# Shaping a nanobody against CLEC12B

The surface this nanobody covers is made mostly of loops, with a few strand residues beside them, and it mixes exposed aromatic rings with acidic side chains. It belongs to C-type lectin domain family 12 member B (CLEC12B) from Laurasiatheria. Every structure and binding effect described here is a computed prediction, with no measurement behind it.

Target sequence: MEEEFLKAQISNLLMTQGQIAIKLCRELIIHTSDHRCNPCPKTWQWYQKSCYYFATNEEKTWSNSRKNCMDKNSTLVKIDSLEEKDFLKSQPFPKFSFFWLGLSWDPSGRSWLWEDGSVPSPFLFGTKEYAQTNGSKRCAYFQKGNVYLSRCSAEISWVCEKTAALVKIDDLD

Starting nanobody: QVQLQESGGGLVQAGGSLRLSCAASGNTSGINTMGWYRQAPGKEREFVAAIAEGIEPAYADSVKGRFTISRDNAKNTVYLQMNSLKPEDTAVYYCASRATQYWGQGTQVTVSS

A model of the two together, with the target as the first chain:
């Protein structure tokens, strides 16, 4: 109990540091036009508080896509807002592609869950109902601004997401 | 390492039909998603249709109900059945796979009024 409380506090502090670093980097870019403080790795796209990796050259099952993201210290993309949904929709790379989201059916709780255990917002998925599994379709993918369901064994592209890294002033050289 | 070969293009009158084919050859293991783009003169290349095993086919709004994409996995071939063709469907049609990593050379479709 005390250890779990301390772990939660450490996680919150690390998240706050990342948010501050992002704010500082944005201020540097605005005032100096210096993009060297980009908090995202090379080949990842920066949007708001997150970095996105679009795996447009490979196709994998949901599980293998998830493992690929884990190997990159990330998770399959989670759509938290309409703005994030529009950002993903606007990207030129995936207009043709189907790509996995970090959304799957949890049979123990009989609900759709993001990888972090949160429930999906109804507005982010249009008018479709996601309260029930559609039989064998237990994983969700994104195509042209919409979320659809599929068998987790289908092999398609995917998107990884991670929180933008902390930026230290010394690392901006 | 993967070659895509389109065929089936041509000249057709409005209201007519054409069936495009795209055969994939070479190292086709791990290719699941295939589809079609088109490019009319003076316009950007636009999405038409895509298919992947286990995924519902996707279509551009402009072709829904008129075009049908299908595949023959044994032949590594994807088809685009184009019905009720309109002059605005005139374009070079390109086959693509693996999220636009591989492209064919294109096949011309011309729809006369």
């Amino acid at each position: 109990m005390e250890e779990e409380f301390l772990k939660a506090q450490i996680s919150n502090l690390l998240m706050t540091q990342g948010q501050i670093a992002i704010k500082l980097c944005r201020e540097l870019i605005i005032h100096t036009s210096d993009h060297r403080c980009n908090p995202c790795p090379k080949t990842w796209q920066w949007y708001q508080k997150s970095c996105y990796y679009f795996a447009t050259n490979e196709e994998k099952t949901w599980s293998n896509s998830r493992k690929n993201c884990m190997d990159k210290n990330s998770t399959l993309v989670k759509i938290d807002s309409l703005e994030e949904k529009d950002f993903l929709k606007s990207q030129p790379f995936p207009k043709f592609s189907f790509f996995w989201l970090g959304l799957s059916w949890d049979p123990s709780g009989r609900s759709w869950l993001w990888e972090d255990g949160s429930v999906p917002s109804p507005f982010l998925f249009g008018t479709k109902e996601y309260a029930q599994t559609n039989g064998s379709k237990r994983c969700a993918y994104f195509q042209k601004g919409n979320v659809y369901l599929s068998r987790c064994s289908a092999e398609i592209s995917w998107v990884c997401e991670k929180t933008a890294a902390l930026v230290k002033i010394d690392d901006l050289d | 390492q993967v070659q895509l070969q389109e065929s089936g293009g041509g000249l057709v009158q409005a209201g007519g039909s054409l069936r495009l084919s795209c055969a994939a050859s070479g190292n086709t293991s791990g290719i699941n998603t295939m589809g079609w783009y088109r490019q009319a003169p003076g316009k950007e290349r636009e999405f038409v249709a895509a298919i992947a095993e286990g995924i519902e086919p996707a279509y551009a709004d402009s072709v829904k109900g008129r075009f049908t994409i299908s595949r023959d996995n044994a032949k590594n071939t994807v088809y685009l059945q184009m019905n009720s063709l309109k002059p605005e469907d005139t374009a070079v049609y390109y086959c693509a796979s693996r999220a636009t990593q591989y492209w064919g050379q294109g096949t011309q479709v011309t729809v006369s009024s």

Residues are numbered sequentially along each chain, without an antibody numbering scheme. Each step makes one substitution in the working design, the best nanobody up to that point.

## N32G

What happens when N32 in the binder's CDR1 loses its side chain? The predicted effect of N32G is negative. Asparagine lies against target E155 and hydrogen-bonds to that residue's backbone, while its own backbone bonds to target E59. Glycine merely grazes E59. Binder R98 gains a salt bridge to E59 amid other shifts, but these apparently cannot replace the lost bonds. N32 stays.

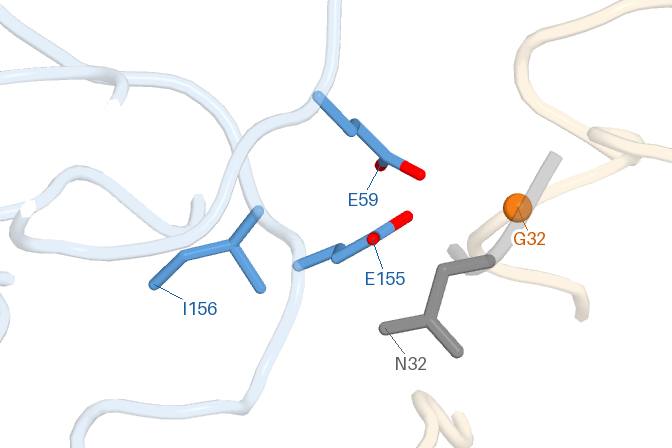
N32G beside target E59, E155 and I156, with the old side chain in gray, the new one in orange and target residues in blue. In every panel, a dashed line is a polar contact in that particular model; the description keeps to bonds found in a majority of the models.

## G35P

How does proline fare at binder position 35, at the end of CDR1? G35P has a negative predicted effect. Neither residue touches the target steadily, so the contacts offer no explanation. Proline restricts the backbone and removes its amide hydrogen, which may disturb the nanobody's own structure.

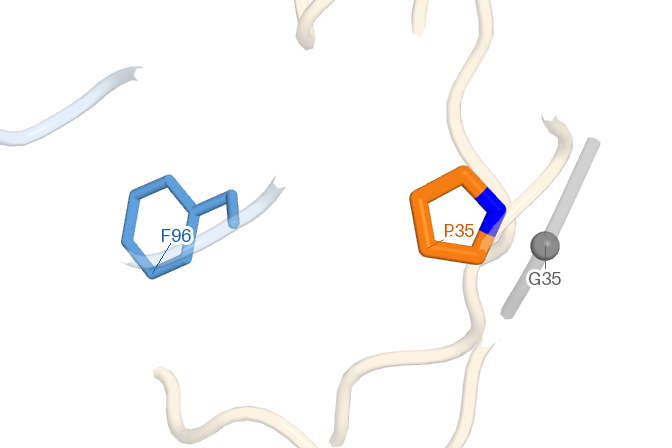
G35P, shown with target F96.

## E56V

Does it matter if E56 in the binder's CDR2 becomes valine? For E56V the predicted effect is neutral. Glutamate only brushes target F98, K137 and Y141. Valine rests against target Y148 and bonds to Y141 through its backbone, but binder I55 loses target A154 and binder T100 loses target F96. Gains and losses may cancel, and E56 remains.

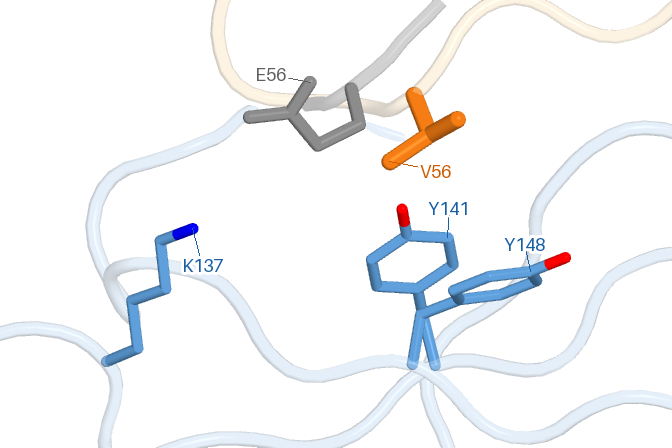
E56V near target K137, Y141 and Y148.

## G35L

What about leucine at binder position 35? The predicted effect of G35L is positive. Where glycine had no steady partner, leucine reaches target S97, although binder T100 loses touch with target F96. The larger nonpolar side chain probably fills empty space beside this target loop. L35 enters the working design.

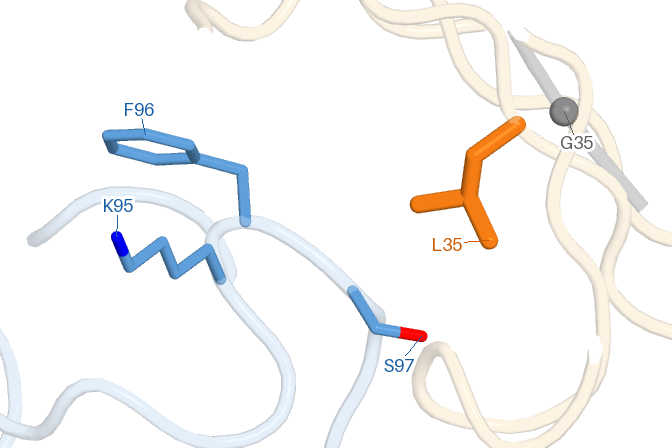
G35L alongside target K95, F96 and S97.

## G54D

What does a negative charge do at G54 in the binder's CDR2? G54D is neutral in its predicted effect. Aspartate keeps the backbone hydrogen bond to target S150 and adds a salt bridge to target R151. Elsewhere, binder E56 bonds to target Y141, and binder R98 trades target N57 for the backbones of T56 and F96. An exposed salt bridge may barely repay the water it displaces. G54 is kept.

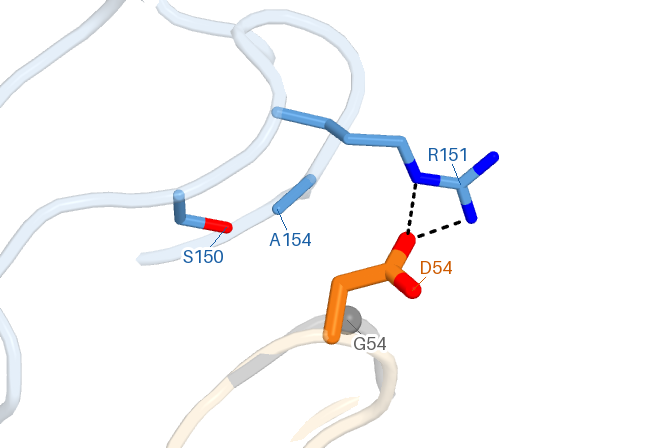
G54D with target S150, R151 and A154.

## Y59F

And if Y59 in the binder's CDR2 gives up its hydroxyl? Y59F brings no appreciable predicted effect. Both rings only skim target K144, so the hydroxyl seems to contribute little at the interface. The working design retains Y59.

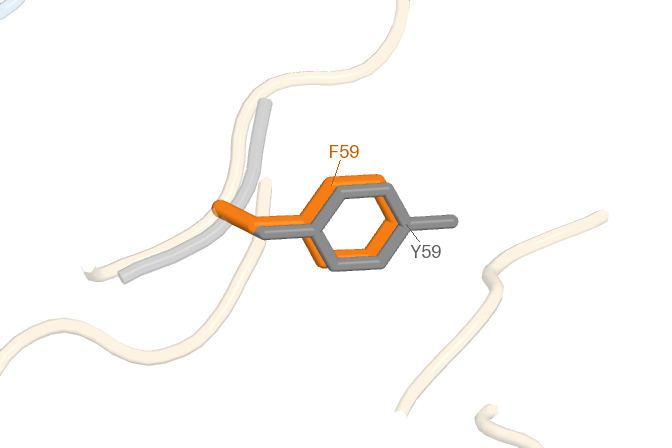
Close-up of Y59F, with no target residue near enough to be drawn.

## N32K

How does lysine do at binder position 32, between two target glutamates? The effect predicted for N32K is negative. Lysine lies against target E59 and E155 and forms a salt bridge with E155. However, asparagine's hydrogen bonds disappear, as does the bond from binder R98 to target N57. Together with the glycine result, this suggests that the exact hydrogen-bond geometry matters more than an opposite charge. N32 stays in place.

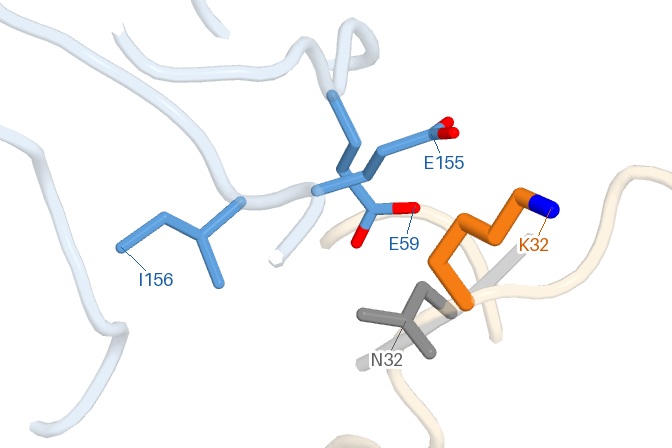
N32K next to target E59, E155 and I156.

## I55F

What follows when I55 in the binder's CDR2 becomes aromatic? I55F has a negative effect on predicted binding. Isoleucine nestles among target F98, Y141, A154 and I156. Phenylalanine keeps these neighbors and adds target W100 and S150, while binder E56 gains a bond to Y141. Yet binder A58 loses its contact with F98. The ring may wedge apart an already snug fit, so touching more residues need not help.

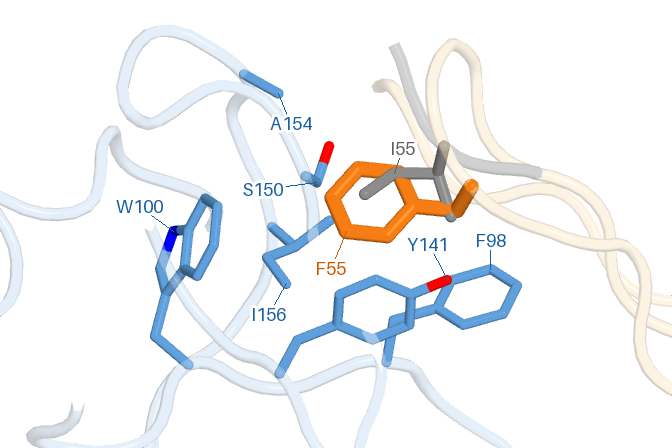
I55F among target F98, W100, Y141, S150, A154 and I156.

## A52V

What does slightly more bulk do at A52 in the binder's CDR2? The predicted effect of A52V is strongly negative. Both residues touch target F98, but with valine, binder T33 loses that ring and binder R98 loses target N57. The branched side chain probably lacks room and displaces the neighboring loops. A52 is retained.

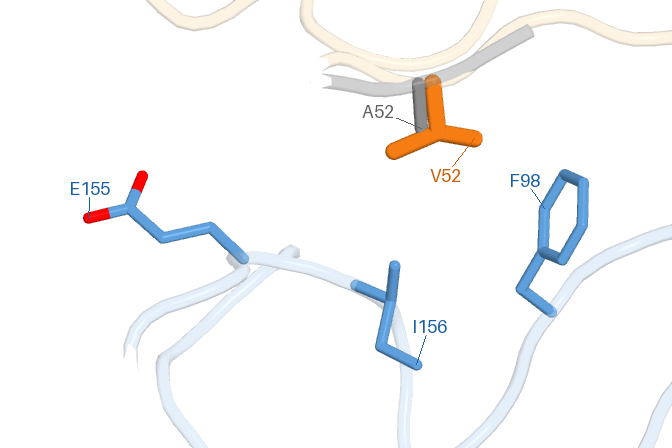
A52V with target F98, E155 and I156.

## T100G

What if T100 in the binder's CDR3 is reduced to glycine? For T100G, the predicted effect is positive. Neither residue has a steady target contact at this stage, but neighboring binder Q101 now meets target N57. Glycine's flexibility may let the short loop settle more comfortably. G100 joins L35 in the working design.

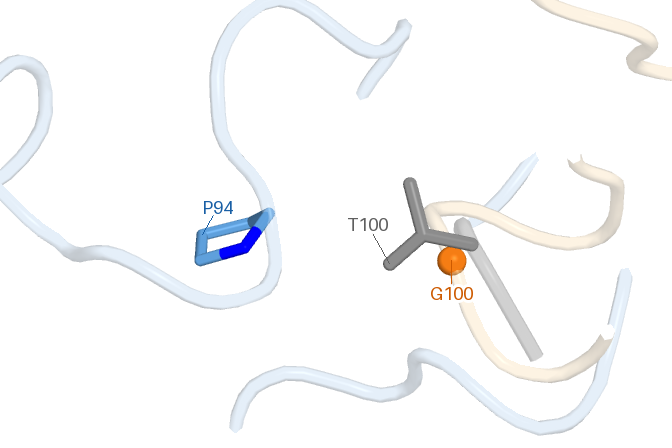
T100G, shown with target P94.

## L35G

With CDR3 altered, what does returning binder position 35 to glycine do? L35G has a large negative predicted effect. Leucine's contact with target S97 gives way to a faint touch on target F96, and binder R98 loses its hold on target N57. This supports the inference that leucine fills a gap, and it may also brace CDR3. L35 stays.

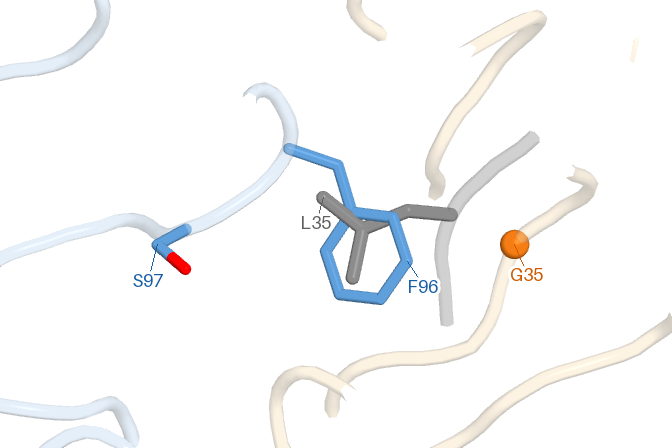
L35G beside target F96 and S97.

## N32D

How does aspartate, nearly asparagine's twin in shape, behave at binder position 32? The predicted effect of N32D is sharply negative. The complex can no longer be modelled reliably, so no new contacts can be described. Aspartate lacks the amide that can donate a hydrogen bond to target E155's backbone, and its charge is probably repelled by target E59 and E155. The working design keeps N32.

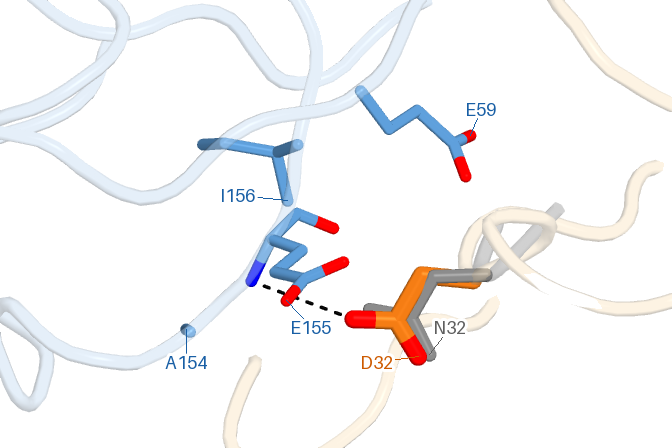
N32D with target E59, A154, E155 and I156.

## T33Y

And tyrosine in place of T33 in the binder's CDR1? T33Y is strongly negative in its predicted effect. Threonine bonds to target E59 through both backbone and side chain while touching target F98. With tyrosine, the nanobody's placement becomes uncertain. Its hydroxyl sits at the end of a bulky ring, which probably cannot reproduce that compact arrangement. T33 remains.

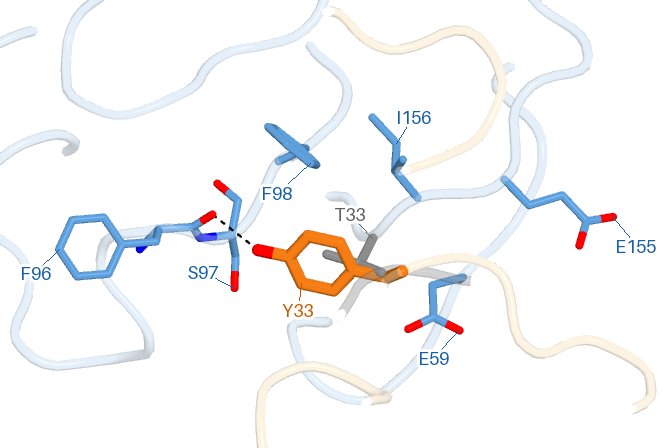
T33Y with target E59, F96, S97, F98, E155 and I156.

## R98A

What comes of shortening R98 in the binder's CDR3 to alanine? The predicted effect of R98A is positive. Arginine lies along target N57 and E59 and bonds to N57's backbone, whereas alanine meets target P94. Binder L35 now reaches P94 too, binder A99 moves from target T56 to E58 and E59, and binder Q101 leaves N57. Removing the long side chain seems to permit a better fit that outweighs the lost bond. A98 is carried forward.

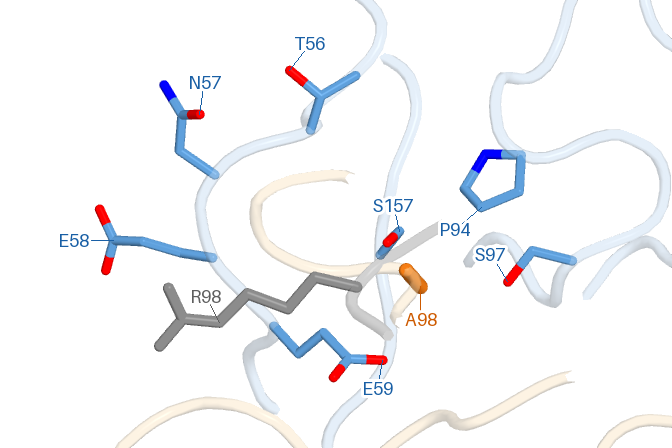
R98A among target T56, N57, E58, E59, P94, S97 and S157.

## E53S

Does swapping E53 in the binder's CDR2 for serine make a difference? The predicted effect of E53S is negligible. Either residue only grazes target A154, suggesting that this side chain contributes little. Binder L35 loses its contact with target P94, at no evident overall cost. E53 is kept.

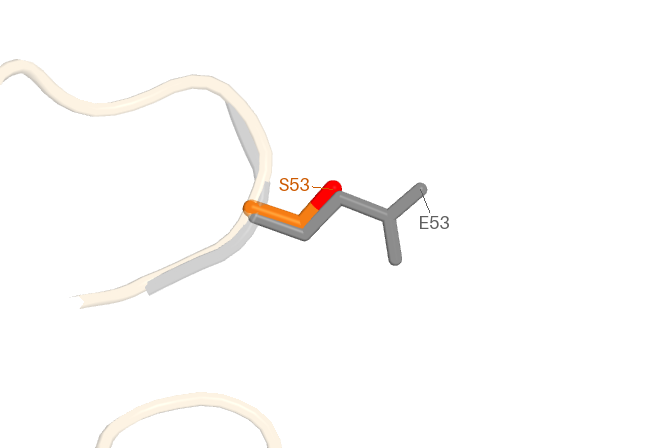
Close-up of E53S, with no target residue near enough to be drawn.

## The resulting design

The best design combines G35L, T100G and R98A. Its interface is modelled with confidence, and its predicted binding is far better than that of the starting nanobody.

Final sequence: QVQLQESGGGLVQAGGSLRLSCAASGNTSGINTMLWYRQAPGKEREFVAAIAEGIEPAYADSVKGRFTISRDNAKNTVYLQMNSLKPEDTAVYYCASAAGQYWGQGTQVTVSS

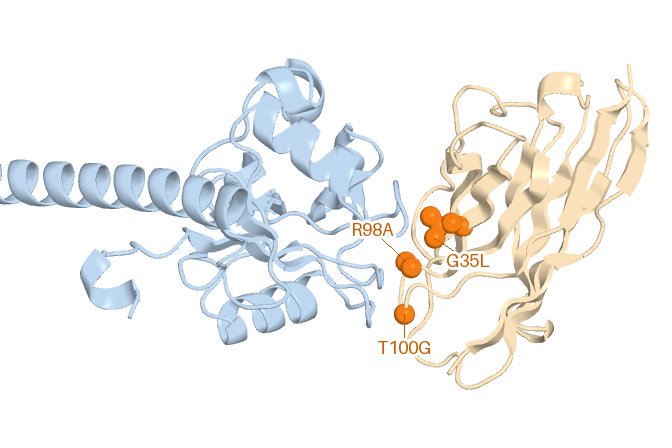
The whole final complex, with the target in pale blue, the binder in pale orange and the side chains that differ from the start as orange spheres.

## What this target wants from a binder

Near target E59 and E155, the predictions favor compact, uncharged hydrogen-bonding residues: binder N32 and T33. Around target F98, they favor closely fitted aliphatic side chains. Binder A52 and I55 work there alongside A50 and A58, which were not varied, while binder G54 bonds to target S150 through its backbone.

Along the target loop from F93 to S97, the predictions favor leucine at binder position 35 and small CDR3 residues. In the final model, binder L35 and A98 meet target P94, and binder G100 makes a backbone bond to target T56. The untested framework residues Y37 and F47 cover target P94, K95 and F96.

Binder positions 53, 54, 56 and 59 tolerate the substitutions tried without predicted gain. The predictions argue against glycine or a charge at 32, glycine or proline at 35, and added bulk at 33, 52 or 55.